# A nanobody against a RelE/StbE family toxin

## The starting interface

The starting design was a nanobody modelled against a bacterial mRNA interferase toxin of the RelE/StbE family, part of a type II toxin-antitoxin system. Every structure and outcome here was computed, and none was checked by experiment.

Target sequence: MKAYEIQLSTRAKKQLKKLNPQIRDNIIPEIQKLATERFPNQFKHLTKHITADYRLRIGDYRVLYDVYDEDKVVLILVVGHRRDVYR

Starting nanobody, numbered sequentially along the chain: EVQLVESGGGLVQPGGSLRLSCAASGVNSEYYLMGWFRQAPGKGREFVATHNLLFSGGRTNYADSVKGRFTISRDNAGNSVYLQMNSLRAEDTAVYYCLFSKALTVTPSSQNGYWGQGTQVTVSS

Modelled complex:
């Protein structure tokens, strides 16, 4: 079974670096789990007109991502607090 | 342009030690994941160790087969990564490759990073 590579957009990397360090260290492992499970229980398929196909919920935080099965890549597009991530 | 140069490989008896070095040029703060993979004859490339700078203070991970024997480290000021290998065994014989990457996780065939040319480690009595 081959794991997916987790890539960060420039925006997502900046957003992660700006988080409180304790919050960042809790969020990164949950993102890393997408490498072996692209659709965990905390995911949602987003069907409305937004910039990402999927969302991962981590407490009050949200991770917006796309999955590219042919390339075996998960691209993390946005990371932020639930009140900010859709705007 | 990113270039990686591994060194420190060689022939060693079982129970011995080696220290691998990887000097990177052309890298910047976007390359926050660094590590070591290895490839034994007739096998695929496998994970050995990583150091991830996105975590506060950095975080290291090790393959189960090397935990307690190998230690990954880096030069805080420079762009070098090291692998201290102690208590070497015949099954550690492989070409060891260093990796610098912008990805949060990597696979042996990753294209979102740079690989060195490899350094041979041979453990034989």
């Amino acid at each position: 079974m081959k794991a997916y590579e987790i890539q960060l957009s420039t925006r997502a990397k900046k957003q992660l670096k700006k988080l409180n360090p304790q919050i960042r260290d809790n969020i990164i492992p949950e993102i890393q789990k997408l490498a072996t499970e692209r659709f965990p229980n905390q995911f949602k398929h987003l069907t409305k007109h937004i910039t990402a196909d999927y969302r991962l919920r981590i407490g009050d935080y949200r991770v917006l991502y796309d999955v590219y099965d042919e390339d075996k890549v998960v691209l993390i597009l946005v990371v932020g607090h639930r009140r900010d991530v859709y705007r | 342009e990113v270039q990686l140069v591994e060194s420190g490989g060689g022939l060693v008896q079982p129970g011995g030690s080696l220290r691998l070095s990887c000097a990177a040029s052309g890298v910047n703060s976007e390359y926050y994941l660094m590590g070591w993979f290895r490839q034994a004859p007739g096998k695929g490339r496998e994970f050995v160790a990583t150091h991830n700078l996105l975590f506060s203070g950095g975080r290291t991970n090790y393959a189960d087969s090397v935990k307690g024997r190998f230690t990954i480290s880096r030069d805080n000021a420079g762009n070098s990564v090291y692998l201290q290998m102690n208590s070497l065994r015949a099954e550690d014989t492989a070409v060891y490759y260093c990796l610098f990457s912008k990805a949060l996780t990597v696979t042996p065939s990753s294209q979102n990073g740079y690989w060195g040319q490899g350094t041979q480690v041979t453990v034989s009595s």

All three binding loops took part. CDR1 met the target's Leu8 and Lys13, while CDR2 lay against the helical surface from Lys17 to Gln32. CDR3 ran beside a target strand, where the nanobody's Leu104 and Thr105 formed backbone hydrogen bonds with the target's Ile6.

Each round mutated the nanobody's parent sequence, meaning the best design up to that point.

## The helical face and its neighboring strand

In the first round, F55R sharply reduced predicted affinity. The nanobody's Phe55 had rested on the target's Asp25, Ile28, Pro29 and Gln32, and with arginine the model found no reliable placement. A flexible, charged chain was probably a poor substitute for a ring on this partly nonpolar patch.

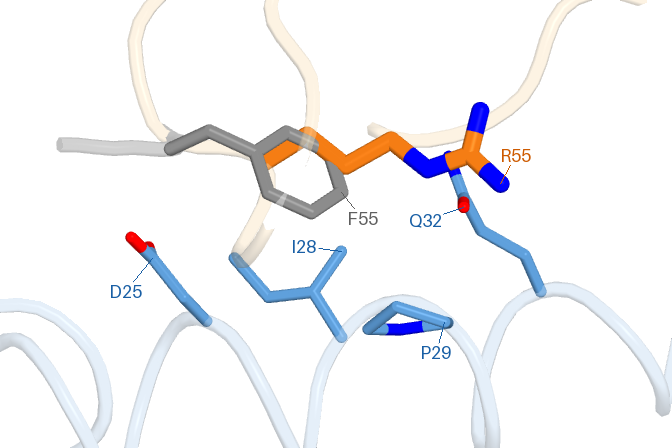
F55R overlaid on the parent's pose near Asp25, Ile28, Pro29 and Gln32, with the old side chain gray, the new one orange and target residues blue. Throughout, dashed lines are the polar contacts of just the one model drawn; some don't hold up in repeat predictions, and the text doesn't count them.

The next variant, carrying S56F and L104N, was predicted to be a much weaker binder. The nanobody's Ser56 had hydrogen-bonded to the target's Asp25, and Leu104 had nestled among the target's Ile6, Leu8, Ile28, Ile31 and Gln32. No convincing complex emerged. Either losing the hydroxyl or putting an amide into that greasy pocket could have been responsible.

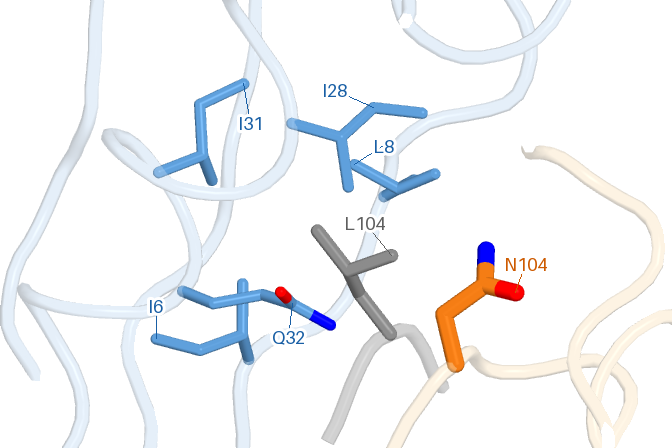
L104N overlaid on the parent's pose among target Ile6, Leu8, Ile28, Ile31 and Gln32.

## CDR3 along the strand

According to the model, A103Y likely enhanced binding. Alanine had touched only the target's Glu5, whereas tyrosine also covered Ile6, Gln7 and Val73 and hydrogen-bonded to Gln7. The nanobody's Val106 and Thr107 gained contacts with Glu5 too. This broader coverage plausibly explained the gain, and the variant became the parent sequence.

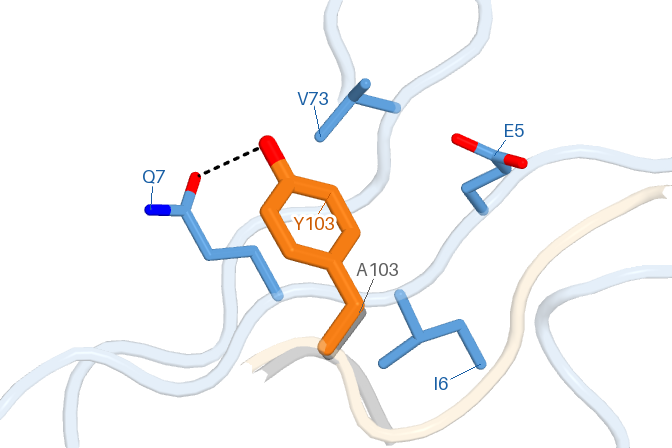
A103Y beside target Glu5, Ile6, Gln7 and Val73.

With V106R, computed affinity fell far below the parent's. Valine had leaned on the target's Glu5, so a salt bridge might have seemed possible, but the variant could not be placed with confidence. Perhaps the loop needed a compact residue here.

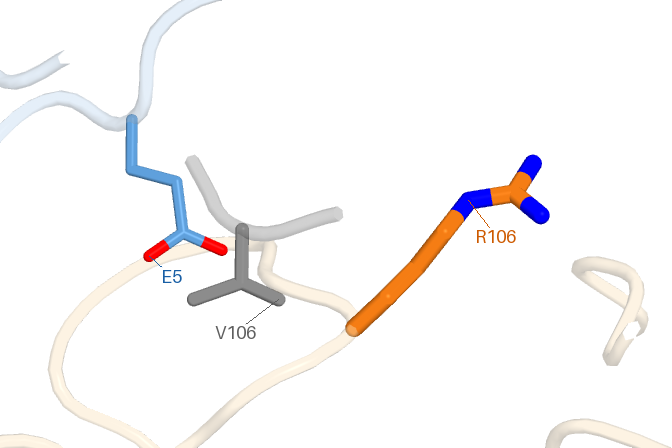
V106R overlaid on the parent's pose beside target Glu5.

When Y103G was introduced, the modelled complex was weaker. Glycine only grazed the target's Ile6, giving up the ring's packing and its bond to Gln7. The nanobody's Thr105 also lost its backbone pairing with Ile6, and Val106 left Glu5. Removing the side chain may have loosened the loop.

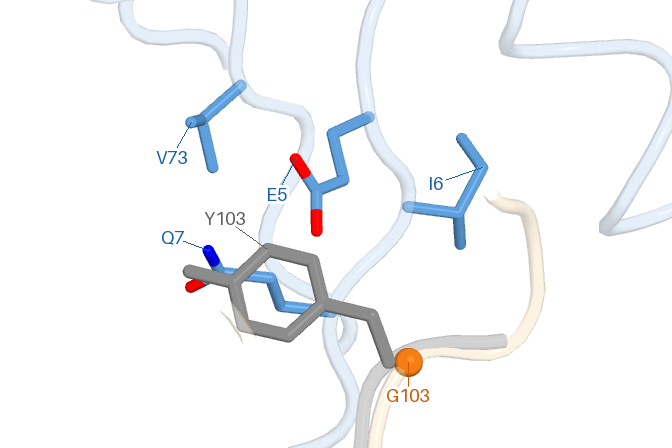
Y103G near target Glu5, Ile6, Gln7 and Val73.

## Where the loops meet the target together

Together, Y32N and Y103S raised predicted affinity. In CDR1, Asn32 hydrogen-bonded to the target's Lys13, against which tyrosine had only packed. In CDR3, Ser103 traded the ring's broad coverage for packing and a hydrogen bond at the target's Glu5. The nanobody also gained bonds from Ser56 to Arg24 and from the Lys102 backbone to Lys13, although Val106 and Thr107 lost some contacts with Glu5. Small polar groups seemed to suit these charged partners, but neither mutation could be credited alone. Both were carried forward as the new parent sequence.

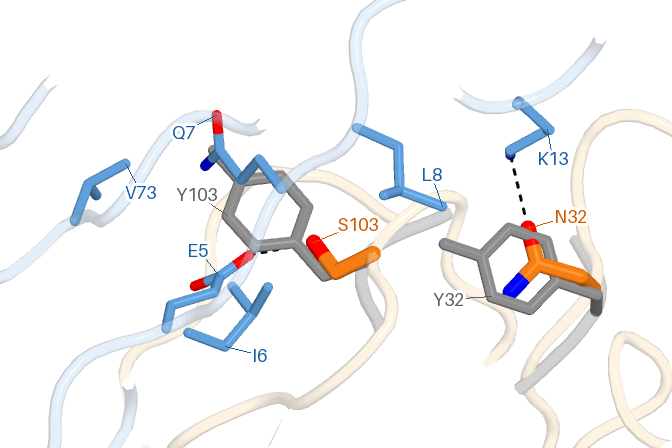
Y32N and Y103S with target Glu5, Ile6, Gln7, Leu8, Lys13 and Val73.

The variant with L54N and T105M came out as a far weaker binder in the model. The nanobody's Leu54 had packed against the target's Lys17, and Thr105 had paired with Ile6. The variant had no trustworthy pose. Asparagine offered less nonpolar surface and methionine lacked threonine's strand-favoring branch, so either could have mattered.

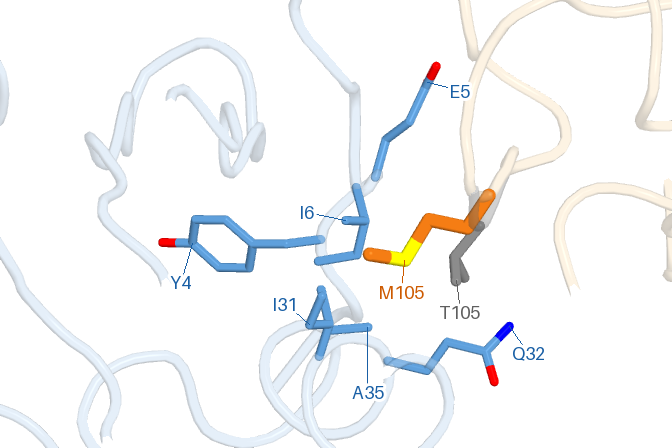
T105M overlaid on the parent's pose near target Tyr4, Glu5, Ile6, Ile31, Gln32 and Ala35.

The model suggested that S103D with S110I greatly diminished binding. Both nanobody serines had hydrogen-bonded to the target's Glu5, and no dependable arrangement survived their replacement. Aspartate would bring a like charge toward the glutamate, while isoleucine had no hydroxyl to offer it.

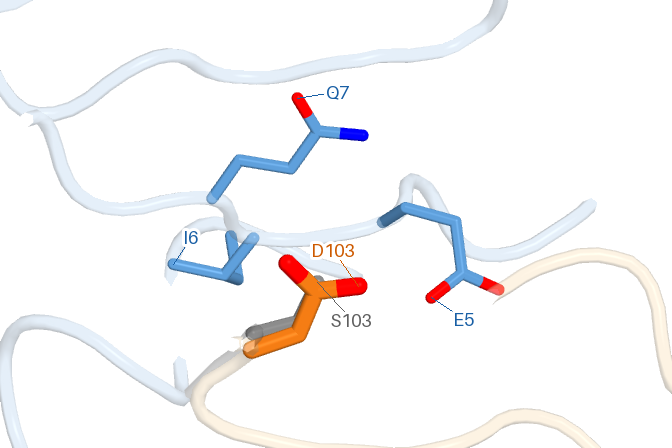
S103D near target Glu5, Ile6 and Gln7.

Affinity also appeared much lower with S103P and L104Q, for which the model settled on no clear pose. Proline would remove the hydroxyl that bonded to the target's Glu5 and constrain the backbone beside the strand pairing. Glutamine would put a polar group in leucine's hydrophobic pocket. Their effects could not be separated.

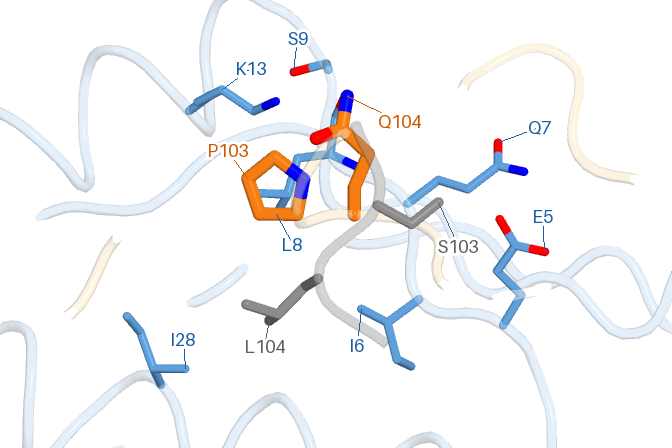
S103P and L104Q overlaid on the parent's pose near target Glu5, Ile6, Gln7, Leu8 and Ile28.

When S56D and T107S were introduced, the predicted complex was far weaker. The nanobody's Asp56 touched the target's Pro21 and kept a backbone bond to Asp25, but it lost serine's other bonds to Arg24 and Asp25 and sat close to the latter's negative charge. Ser107 no longer held steadily to the target's Glu5, and Thr105 lost its backbone pairing. Repulsion was a plausible contributor, though it was not isolated.

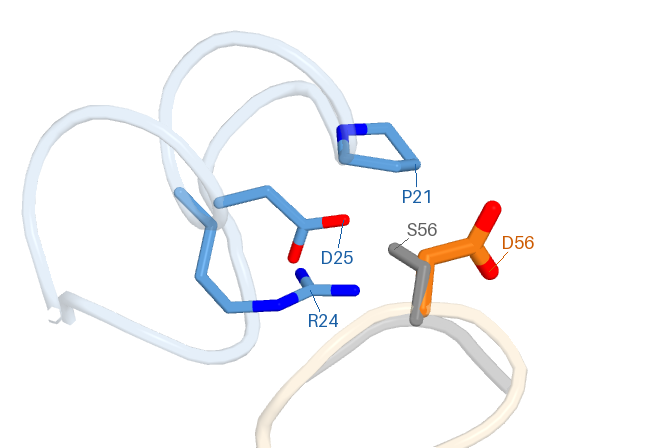
S56D beside target Pro21, Arg24 and Asp25.

## Around the rim and into the pocket

The F55L substitution greatly reduced computed affinity. Leucine still touched the target's Asp25 and Ile28 but missed Pro29, and the neighboring Ser56 lost its bond to Arg24. Hydrophobicity alone was apparently insufficient without the ring's reach and shape.

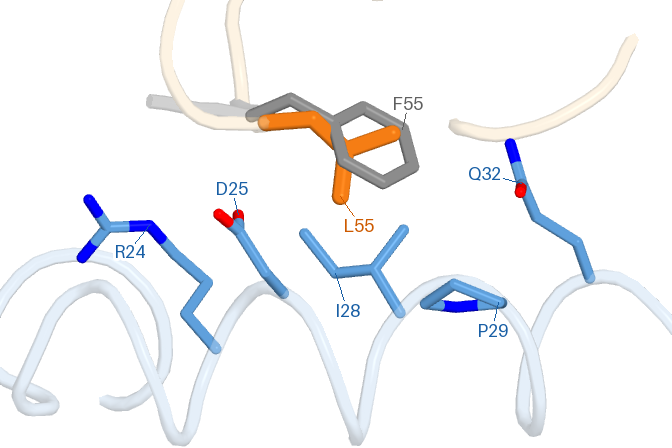
F55L against target Arg24, Asp25, Ile28, Pro29 and Gln32.

The N112Y variant was predicted to bind far more weakly than its parent. Asparagine had touched the target's Gln7, and tyrosine added Glu5 and Val73. However, the nanobody lost the Asn32 bond to Lys13, the Thr105 backbone pairing with Ile6 and the Thr107 packing on Glu5. The ring may have won its contacts by displacing more useful ones.

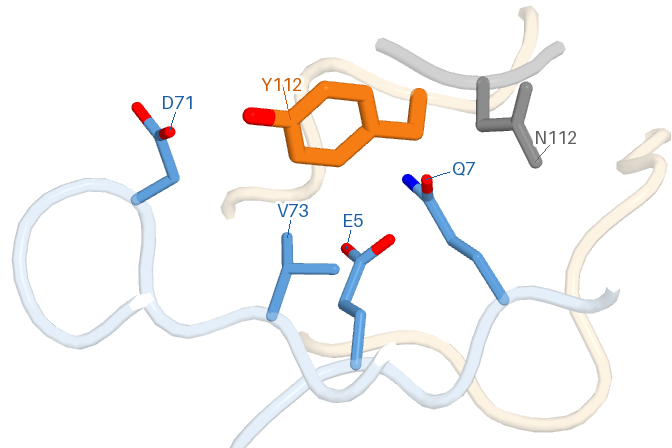
N112Y near target Glu5, Gln7, Asp71 and Val73.

From the model's result, S29A likely had no effect on binding. Serine and alanine each merely brushed the target's Lys17, suggesting that this CDR1 hydroxyl contributed little. The parent sequence was kept.

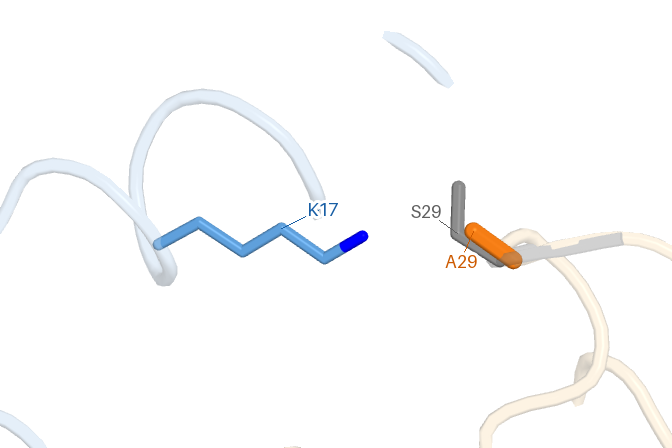
S29A beside target Lys17.

With T107S alone, expected affinity was much lower. Removing one methyl group left the residue scarcely in contact with the target's Glu5. The nanobody's Thr105 again lost its backbone pairing with Ile6, and Ser56 lost its bond to Arg24. The methyl may have helped seat CDR3, and its loss could have accounted for the earlier result with S56D.

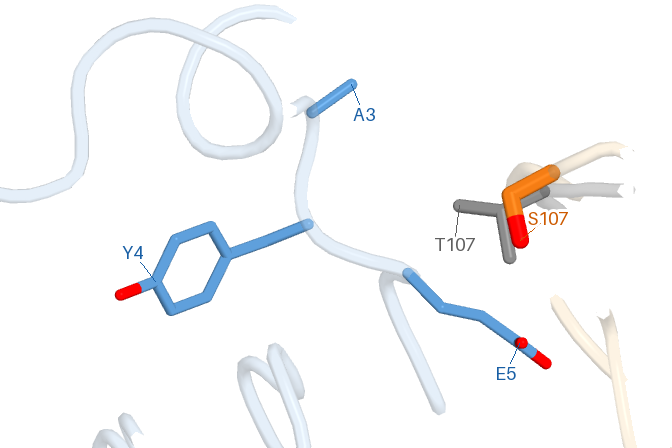
T107S near target Ala3, Tyr4 and Glu5.

When F55Y and T107I were introduced, the modelled complex was weaker. The nanobody's Tyr55 kept the ring's contacts and added a hydrogen bond to the target's Gln32, while Ile107 spread across Ala3, Tyr4 and Glu5. These added contacts did not explain the decline, and neither mutation could be singled out.

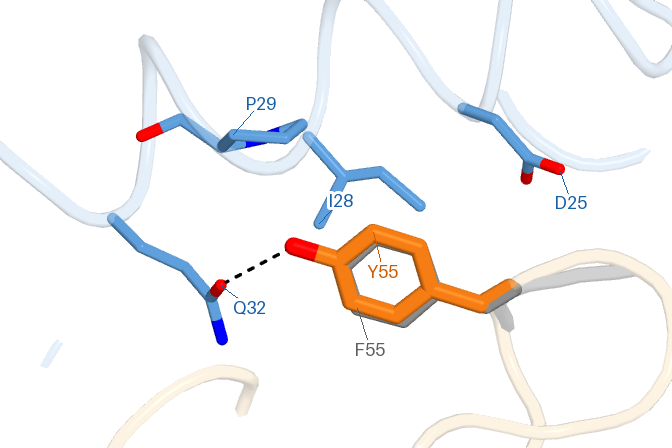
F55Y against target Asp25, Ile28, Pro29 and Gln32.

The L104M substitution reduced predicted affinity by a wide margin. Methionine kept the backbone pairing and touched the same pocket residues, although the nanobody's Leu54 lost contact with the target's Lys17. The contacts explained little here, but leucine's branched shape may have fitted better than a flexible chain.

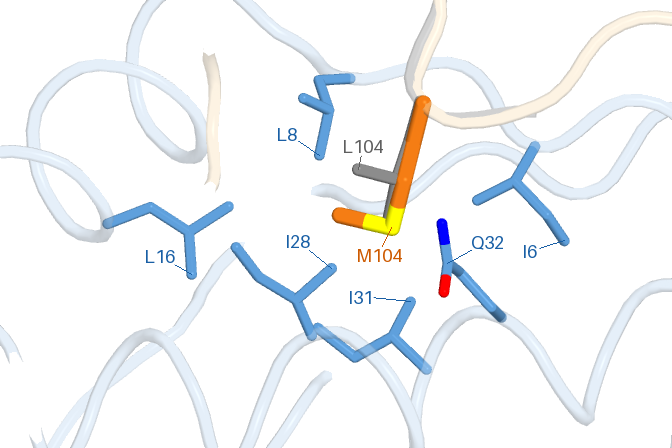
L104M among target Ile6, Leu8, Leu16, Ile28, Ile31 and Gln32.

## The whole interface

The best design came from the sixth round and differed from the start by Y32N and A103S. It was predicted to bind far better than the starting nanobody, with moderate confidence in the interface.

Final sequence: EVQLVESGGGLVQPGGSLRLSCAASGVNSEYNLMGWFRQAPGKGREFVATHNLLFSGGRTNYADSVKGRFTISRDNAGNSVYLQMNSLRAEDTAVYYCLFSKSLTVTPSSQNGYWGQGTQVTVSS

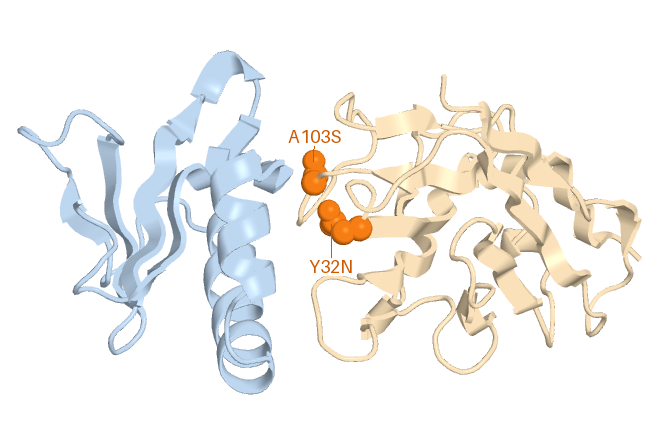
The final complex, with the target pale blue, the nanobody pale orange and the side chains that differ from the start as orange spheres.

The predictions favored a binder whose CDR3 paired with the backbone of the target's Ile6 through positions 104 and 105, with leucine at 104 filling the hydrophobic pocket. They also favored phenylalanine at 55, spanning the target's Ile28 and Pro29, and threonine at 107 against Glu5.

Around those anchors, the best model met the target's charges with small, neutral hydrogen-bonding groups: Asn32 for Lys13, Ser56 for Arg24 and Asp25, and Ser103 and Ser110 for Glu5. That evidence came from paired mutations, and tyrosine also served at 103.

The predictions argued against arginine at 55 or 106, glycine at 103, a bulky ring at 112, and even conservative swaps such as F55L, L104M and T107S. Less certainly, they discouraged polar residues in the pocket and acids beside the target's Glu5 or Asp25. Extra contacts were not expected to help when they came at the cost of the strand pairing.